# Side-chain preferences of a minibinder against a Dioscorea phosphotransfer protein

The binder covered a helical surface of a histidine-containing phosphotransfer protein from Dioscorea, where exposed hydrophobic side chains lay among glutamates and a few basic residues.

Target sequence: MASVQELKRSFADLKYSIAREKILNEVFDQLYEEGYDFASETITLFHSEAEKSLTELTARLDQEIVNFHMLEVVINRLKGSGLIIGAARLADACLTMATYCDASNKQGCVVSLNHVKEEYQLLMSKIESIRKLENEIIAAGGSI

Starting binder, 67 residues: MSADEIREEFEEAFEAARKKVEAAGDELAKRLLERGRKQIDGLPDEDIRSVMLGLFFIVYARFEREQ

In silico complex, binder last:
Amino acid sequence: MASVQELKRSFADLKYSIAREKILNEVFDQLYEEGYDFASETITLFHSEAEKSLTELTARLDQEIVNFHMLEVVINRLKGSGLIIGAARLADACLTMATYCDASNKQGCVVSLNHVKEEYQLLMSKIESIRKLENEIIAAGGSI
Amino acid sequence: MSADEIREEFEEAFEAARKKVEAAGDELAKRLLERGRKQIDGLPDEDIRSVMLGLFFIVYARFEREQ
Repeated sequence: MASVQELKRSFADLKYSIAREKILNEVFDQLYEEGYDFASETITLFHSEAEKSLTELTARLDQEIVNFHMLEVVINRLKGSGLIIGAARLADACLTMATYCDASNKQGCVVSLNHVKEEYQLLMSKIESIRKLENEIIAAGGSI
Repeated sequence: MSADEIREEFEEAFEAARKKVEAAGDELAKRLLERGRKQIDGLPDEDIRSVMLGLFFIVYARFEREQ
């Protein structure tokens, strides 16, 4: 049975690793300065809206005639959502896709959207690990 | 669109969103807007439009359950 102290060390180690890999930057930590409830709700909102954006990107890119302007709007929206929570690596992947959208390069958009999805899945996997440790700390009587 | 035009578009959209949030009494959405406003002050001009789009998209999630 892990103590609150051991769980908090694991939590700190995980956050350090994520930051070193640039998956989340200092903006993410700043969310928690507003309080755990605010950070938790903001992350939940990000997750919901990012899923909608990725669904829209996929659908628009699947059309025989691609509207690259609309694709660029949606990918920049996702980029911005990522920046709001400090997901700099996801935002960088979005920028690459936006460049292909600006060039009307369908194959580039296809390849880069796959990369955006990979970065998003990595990000959400790390957020899930963070949330699991937070729940364990709270269950052990600690606070975030 | 120039950086000045993007900033003006942001200010108009921000004020409109702020009024909706104040009318709804949604404290979390208010804090998201204010945080996003501060975040833009520290960003390169090239990221302002992206953050504007992302911010308002996230904030509107707060109102979806009422539509």

The binder's second helix lay across target Leu31, Glu34 and Phe38. Its third helix ran between target Leu45 and Glu49 on one side and the stretch from Asn76 to Ile84 on the other.

All structures were predicted, and every binding outcome was computed from them rather than measured. Each design was made from, and compared with, the best one so far, called the template. Mutated residues always belong to the binder, and the partners they touch belong to the target.

## The Phe38 patch and the Glu49 flank

L28S+R31D altered two residues that rested on target Phe38. Leu28 also touched Glu41, while Arg31 formed a salt bridge with Glu34 and hydrogen-bonded to its backbone. The pair was predicted to be severely damaging, and the complex could not be modelled with confidence. Lost hydrophobic cover and an acid placed near Glu34 were both plausible causes, but could not be separated.

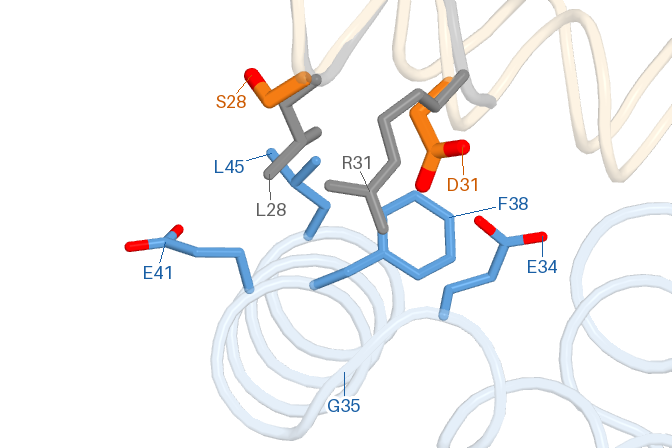
L28S+R31D, laid onto the template's pose near target Glu34, Phe38 and Glu41, with old side chains in gray, new ones in orange and target residues in blue. Each close-up shows one of several predicted models, with close polar atoms joined by dashes; some don't hold up in repeat predictions, and the text doesn't count them.

R35F replaced an arginine that lay against target Leu31 and Phe38 and donated a hydrogen bond to the Val27 backbone. The mutation was predicted to be tolerated. The ring spread over Val27, Gln30, Leu31, Glu34 and Phe38, so broader packing may have offset the lost hydrogen bond. The starting design remained the template.

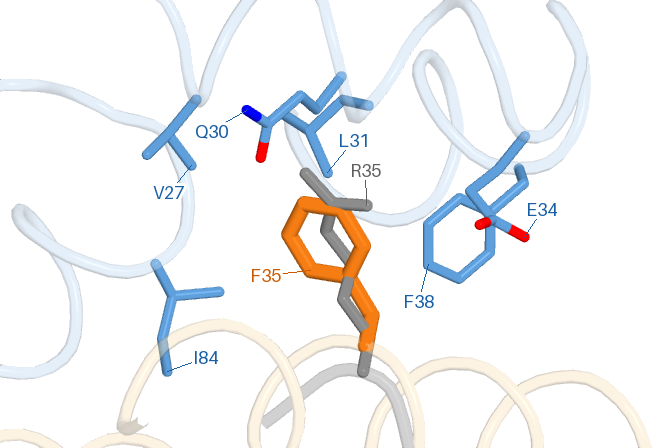
R35F beside target Val27, Gln30, Leu31, Glu34 and Phe38.

F57H+I58L changed adjacent residues of the third helix. Phe57 had leaned on target Glu49 and Arg77, and Ile58 on Leu45, Glu49 and Ser81. This design was a better predicted binder and became the template. His57 kept the old partners and hydrogen-bonded to Glu49, while Leu58 additionally reached Ile84. Elsewhere, binder Arg49 paired with target Glu72, and binder Arg65 met Leu45 and Ser48. A polar ring may have suited its charged neighbours, and leucine may have fitted the groove better, but neither mutation was tested alone.

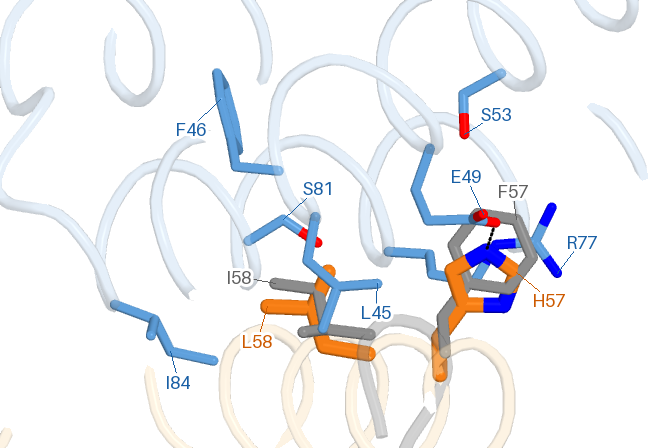
F57H+I58L among target Leu45, Glu49, Arg77, Ser81 and Ile84.

R31H+R62N removed the salt bridges from Arg31 to target Glu34 and from Arg62 to Glu41. Predicted binding was essentially unchanged, and the mutations were not kept. His31 still hydrogen-bonded to Glu34 and touched Phe38, Asn62 stayed against Leu45, and binder Arg35 took up a salt bridge with Glu34. Neither original charge pair appeared indispensable.

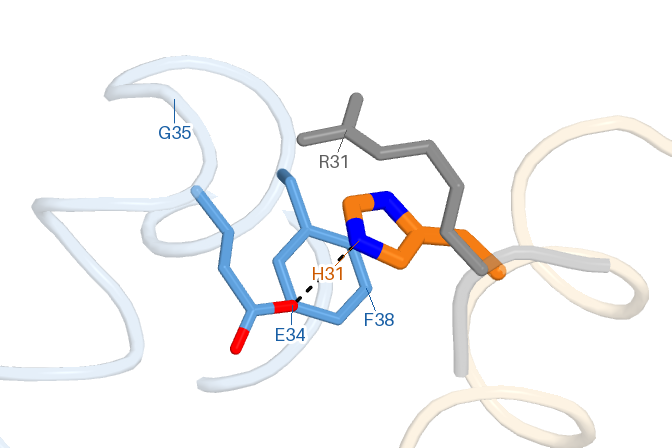
R31H next to target Glu34 and Phe38.

R35K exchanged one basic residue for another where the template's arginine covered target Leu31 and Phe38 and bonded to the backbones of Val27 and Ile84. The design ranked level with the template and did not replace it. Lysine retained the packing and the Ile84 hydrogen bond. As with phenylalanine, nonpolar surface over Leu31 and Phe38 was preserved, which was probably what mattered.

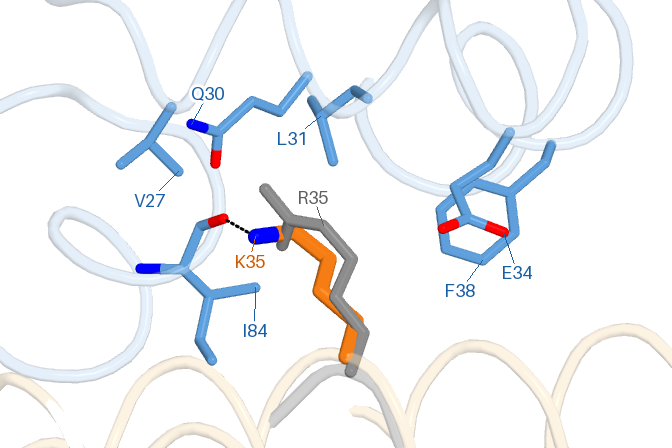
R35K with target Val27, Leu31, Phe38 and Ile84.

## The rim and the Ile84 contact

D47K reversed the charge of an aspartate that paired with target Lys79 and touched Leu83. It too was predicted to be tolerated, without earning a place in the template. Lys47 made no stable contact, and binder Ser50 shifted its hydrogen bond from Asn76 to Lys79. The original salt bridge presumably contributed little, as is common for pairs exposed to solvent.

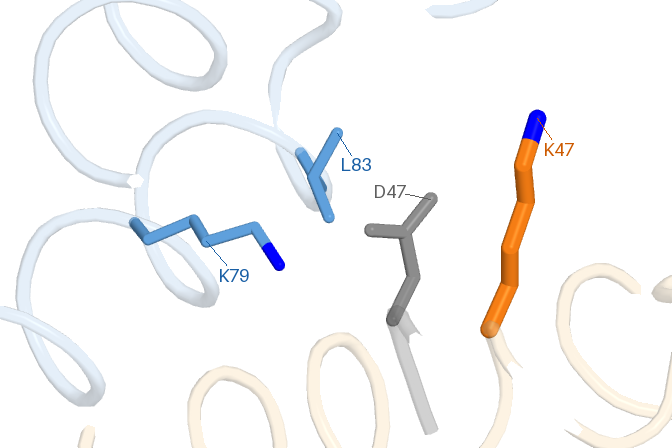
D47K near target Lys79 and Leu83.

E27R reversed another charge, on a glutamate with no lasting target contact. The ranking hardly moved, and the template stood. Arg27 likewise found no partner, consistent with a position outside the interface.

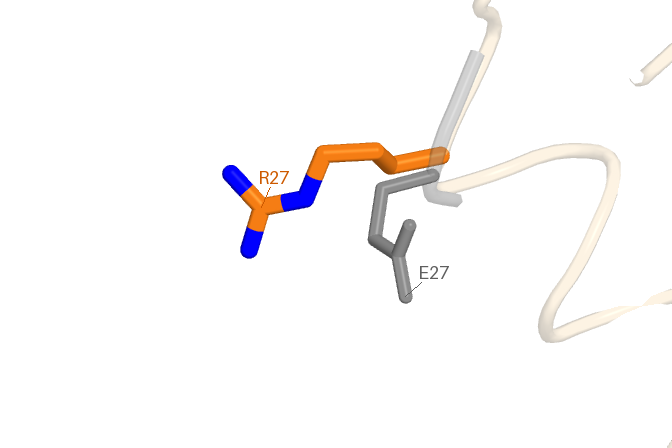
E27R, with no target residue close enough to be drawn.

R31A+L55W shortened the arginine that engaged target Glu34 and Phe38 and enlarged a leucine that rested on Ile84. The result was a much poorer predicted binder and was discarded. Ala31 touched only Phe38, and Trp55 still met only Ile84, while binder Ser50 lost Asn76 and Leu58 lost Ser81. The indole may have displaced the third helix, although the loss of polar contact with Glu34 could also have contributed.

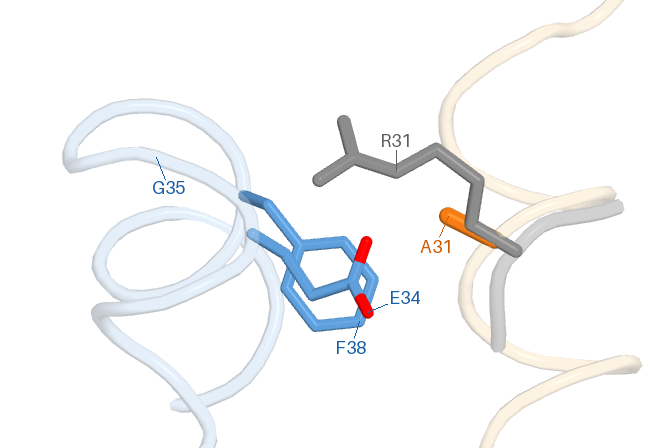
R31A beside target Glu34 and Phe38.

S50H replaced a small residue that hydrogen-bonded to target Asn76 and lay against Lys79. The mutation was predicted to weaken binding and was dropped. His50 packed against and hydrogen-bonded to both residues, so its local contacts did not explain the decline. Binder Arg49 lost Glu72 and Arg65 left Leu45, perhaps because the larger ring nudged the helix.

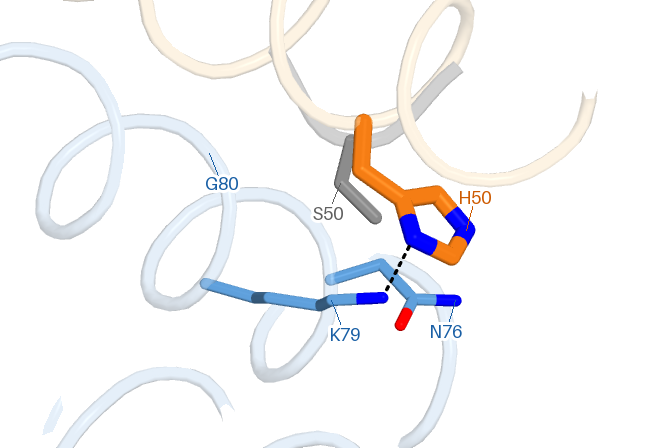
S50H with target Asn76, Lys79 and Gly80.

A61K placed a positive charge where alanine touched target Glu49. It was predicted to be neutral, and alanine was retained. Lys61 lay against Glu49 without forming a salt bridge, showing that an opposite charge nearby did not guarantee a pairing.

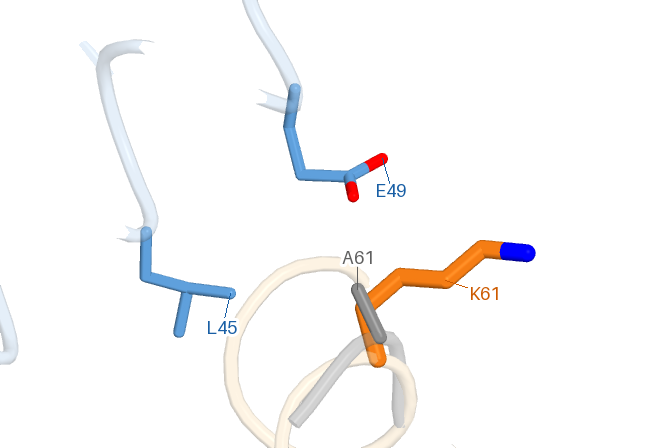
A61K near target Leu45 and Glu49.

## The groove from Phe38 to Ser81

L28M+L32W altered both leucines on target Phe38, of which Leu28 also met Glu41. The design ranked lower and was set aside. Met28 kept the same partners, whereas Trp32 extended to Leu45 and hydrogen-bonded to Thr42. Binder Leu58 meanwhile lost Ser81. Crowding by the tryptophan was a reasonable suspicion, though its effect was not isolated.

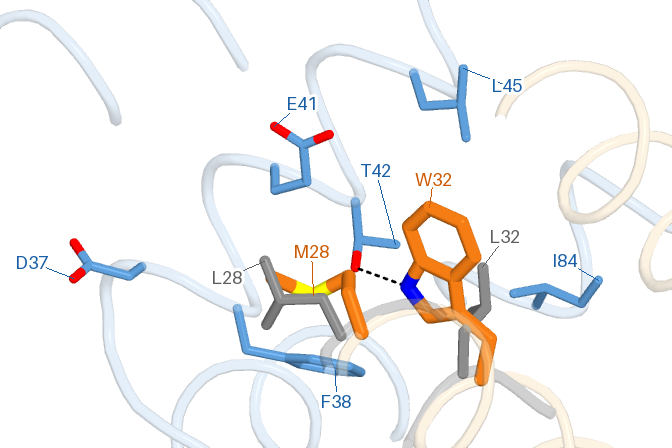
L28M+L32W over target Phe38, Glu41, Thr42 and Leu45.

G54D added a side chain where glycine only grazed target Arg77, Gly80, Ser81 and Ile84. This mutation was predicted to be highly damaging and was not carried forward. Asp54 pressed against Gly80, Ser81 and Ile84 and hydrogen-bonded to Ser81, and neighbouring binder residues rearranged their contacts. Glycine had probably allowed the helices to approach closely, and the new hydrogen bond seemed poor compensation for wedging a charge between them.

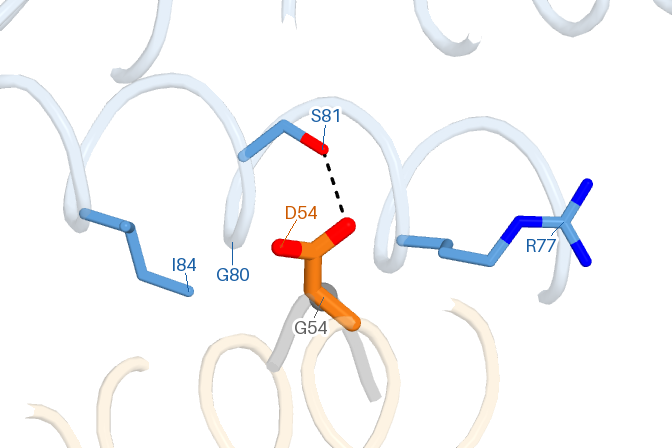
G54D facing target Arg77, Gly80, Ser81 and Ile84.

L58R substituted the leucine seated among target Leu45, Glu49, Ser81 and Ile84. The design ranked far below the template, which kept its leucine. Arg58 reached Phe46 and bonded to the Ser81 backbone but made no salt bridge with Glu49, and binder His57 and Ala61 no longer packed on that glutamate. A long, charged side chain was probably costly to bury in a site that had accommodated isoleucine and leucine.

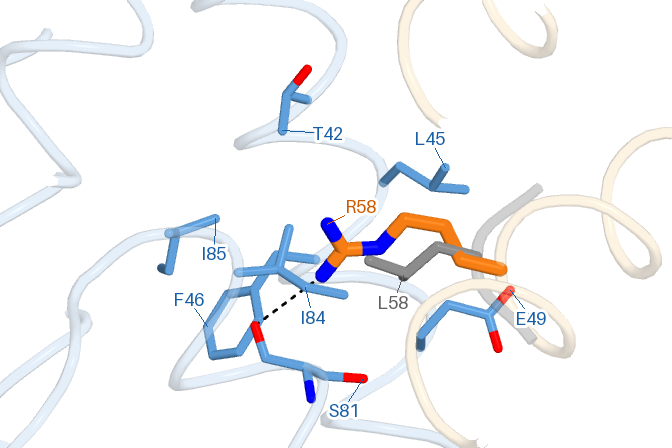
L58R among target Leu45, Phe46, Glu49, Ser81 and Ile84.

L32A+R65W trimmed a leucine on target Phe38 and replaced a loop arginine that touched Leu45 and hydrogen-bonded to Ser48. This was a poorer predicted binder, so the template was unchanged. Ala32 still met Phe38, but Trp65 settled on no target residue. Either thinner packing or the loss of the loop's contacts could have been responsible.

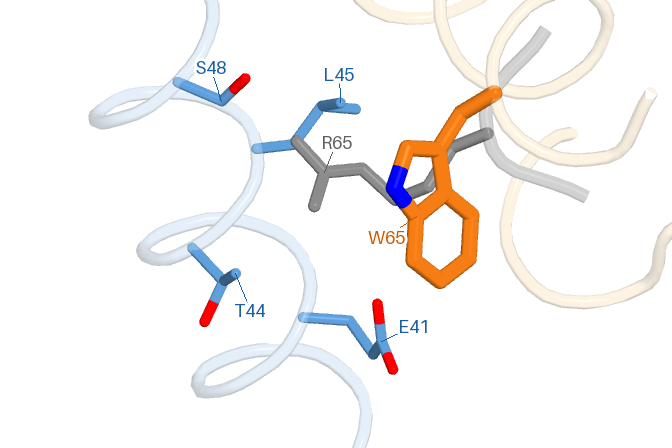
R65W near target Glu41, Thr44, Leu45 and Ser48.

## Leu83 and the face of the second helix

V51Y enlarged a valine whose partner was target Leu83. The mutation was predicted to strengthen binding, and the design became the template. Tyr51 covered both Leu83 and Ile84, suggesting that the ring made fuller use of this hydrophobic patch. Binder Arg35 gained a salt bridge with Glu34, and Ser50 a hydrogen bond to Lys79. The link from binder Arg49 to Glu72 disappeared, so its loss in earlier designs was unlikely to explain their decline on its own.

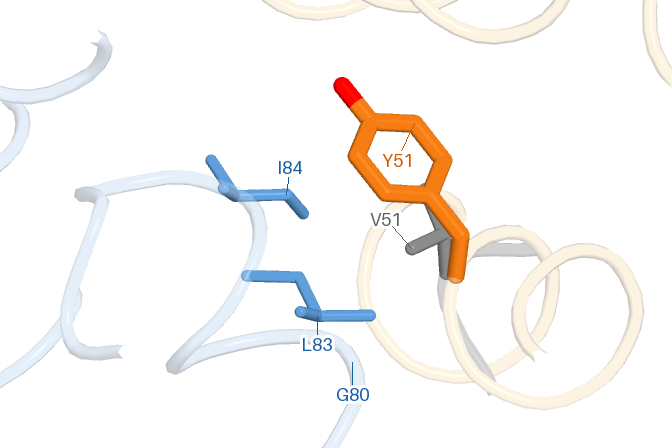
V51Y beside target Gly80, Leu83 and Ile84.

R35F+Q39L made two polar positions hydrophobic. Arg35 had covered target Leu31 and Phe38 and bonded to Val27, Glu34 and Ile84, while Gln39 only brushed Val27 and Gln30. The pair was predicted to be tolerated and was not adopted. Phe35 spread out as before, Leu39 touched Val27, and binder Lys38 paired with Glu34. Packing again seemed to substitute for polar bonds without a net gain.

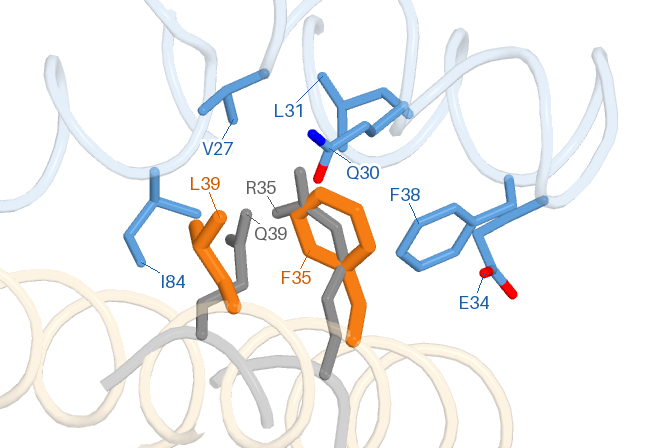
R35F+Q39L with target Val27, Gln30, Leu31, Glu34 and Phe38.

G42Q added a side chain to a glycine that made no persistent target contact. The design ranked alongside the template, which stayed in place. Gln42 also remained clear of the target, so this glycine, unlike Gly54, apparently had room to spare.

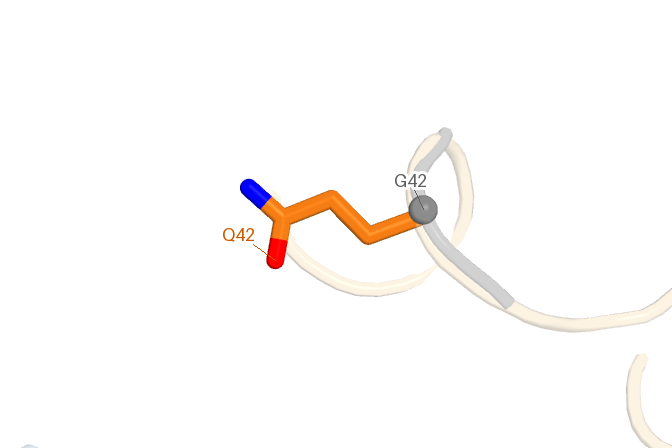
G42Q, with no target residue near enough to be shown.

Q39Y put an aromatic ring in place of the glutamine that skimmed target Val27 and Gln30. Predicted binding stayed much the same, and the mutation was left out. Tyr39 rested on Val27, as leucine had, suggesting that this peripheral contact was worth little.

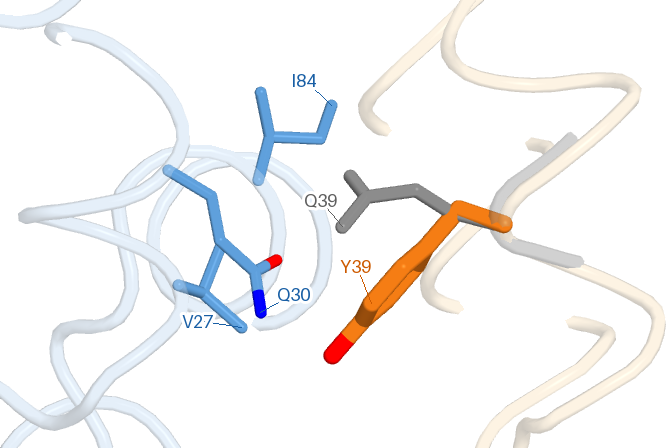
Q39Y near target Val27, Gln30 and Ile84.

V21A+L28F combined a change at a first-helix valine, which had no regular target contact, with enlargement of the leucine on target Phe38 and Glu41. The design ranked neither appreciably higher nor lower and was not retained. Ala21 stayed away from the target, while Phe28 additionally reached Thr42 and Leu45. Binder Arg62 regained Glu41 and Arg35 lost its bridge to Glu34. Position 28 appeared to have space for a larger hydrophobe without profiting from it.

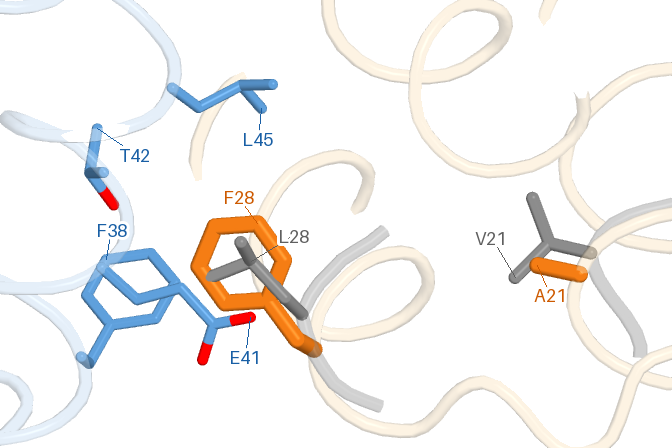
V21A+L28F, shown at target Phe38, Glu41, Thr42 and Leu45.

## The complex as a whole

The best design carried V51Y+F57H+I58L. It ranked far higher than the starting binder, and its interface was predicted with confidence.

Final sequence: MSADEIREEFEEAFEAARKKVEAAGDELAKRLLERGRKQIDGLPDEDIRSYMLGLFHLVYARFEREQ

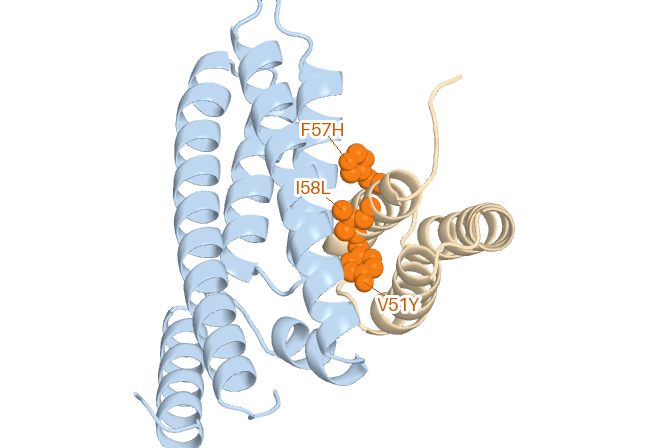
The final complex, with the target in pale blue, the binder in pale orange and the side chains that differ from the start as orange spheres.

The predictions favored a closely fitted third helix. At binder position 54 they preferred glycine to aspartate opposite target Gly80 and Ser81, and at 58 an aliphatic residue between Leu45 and Ile84. Tyrosine at 51 was favored over Leu83 and Ile84, and serine over histidine at 50. Histidine at 57, bonded to Glu49, was predicted to be advantageous in combination with Leu58.

On the second helix, the models favored keeping target Phe38 covered, with a hydrophobe at binder position 28, leucine at 32, and a residue at 31 able to hydrogen-bond to Glu34. These preferences were less certain because they came from paired mutations. Position 35 accepted arginine, lysine or phenylalanine, while the changes at 27, 39, 42, 47, 61 and 62 made little predicted difference.

The clearest thing to avoid was a charged side chain at 54 or 58. Tryptophan at 32, 55 or 65 and alanine or aspartate at 31 occurred only in lower-ranked designs, though always alongside another mutation. Overall, the predictions favored snug nonpolar packing in the groove and gave little reward for extra contacts around its rim.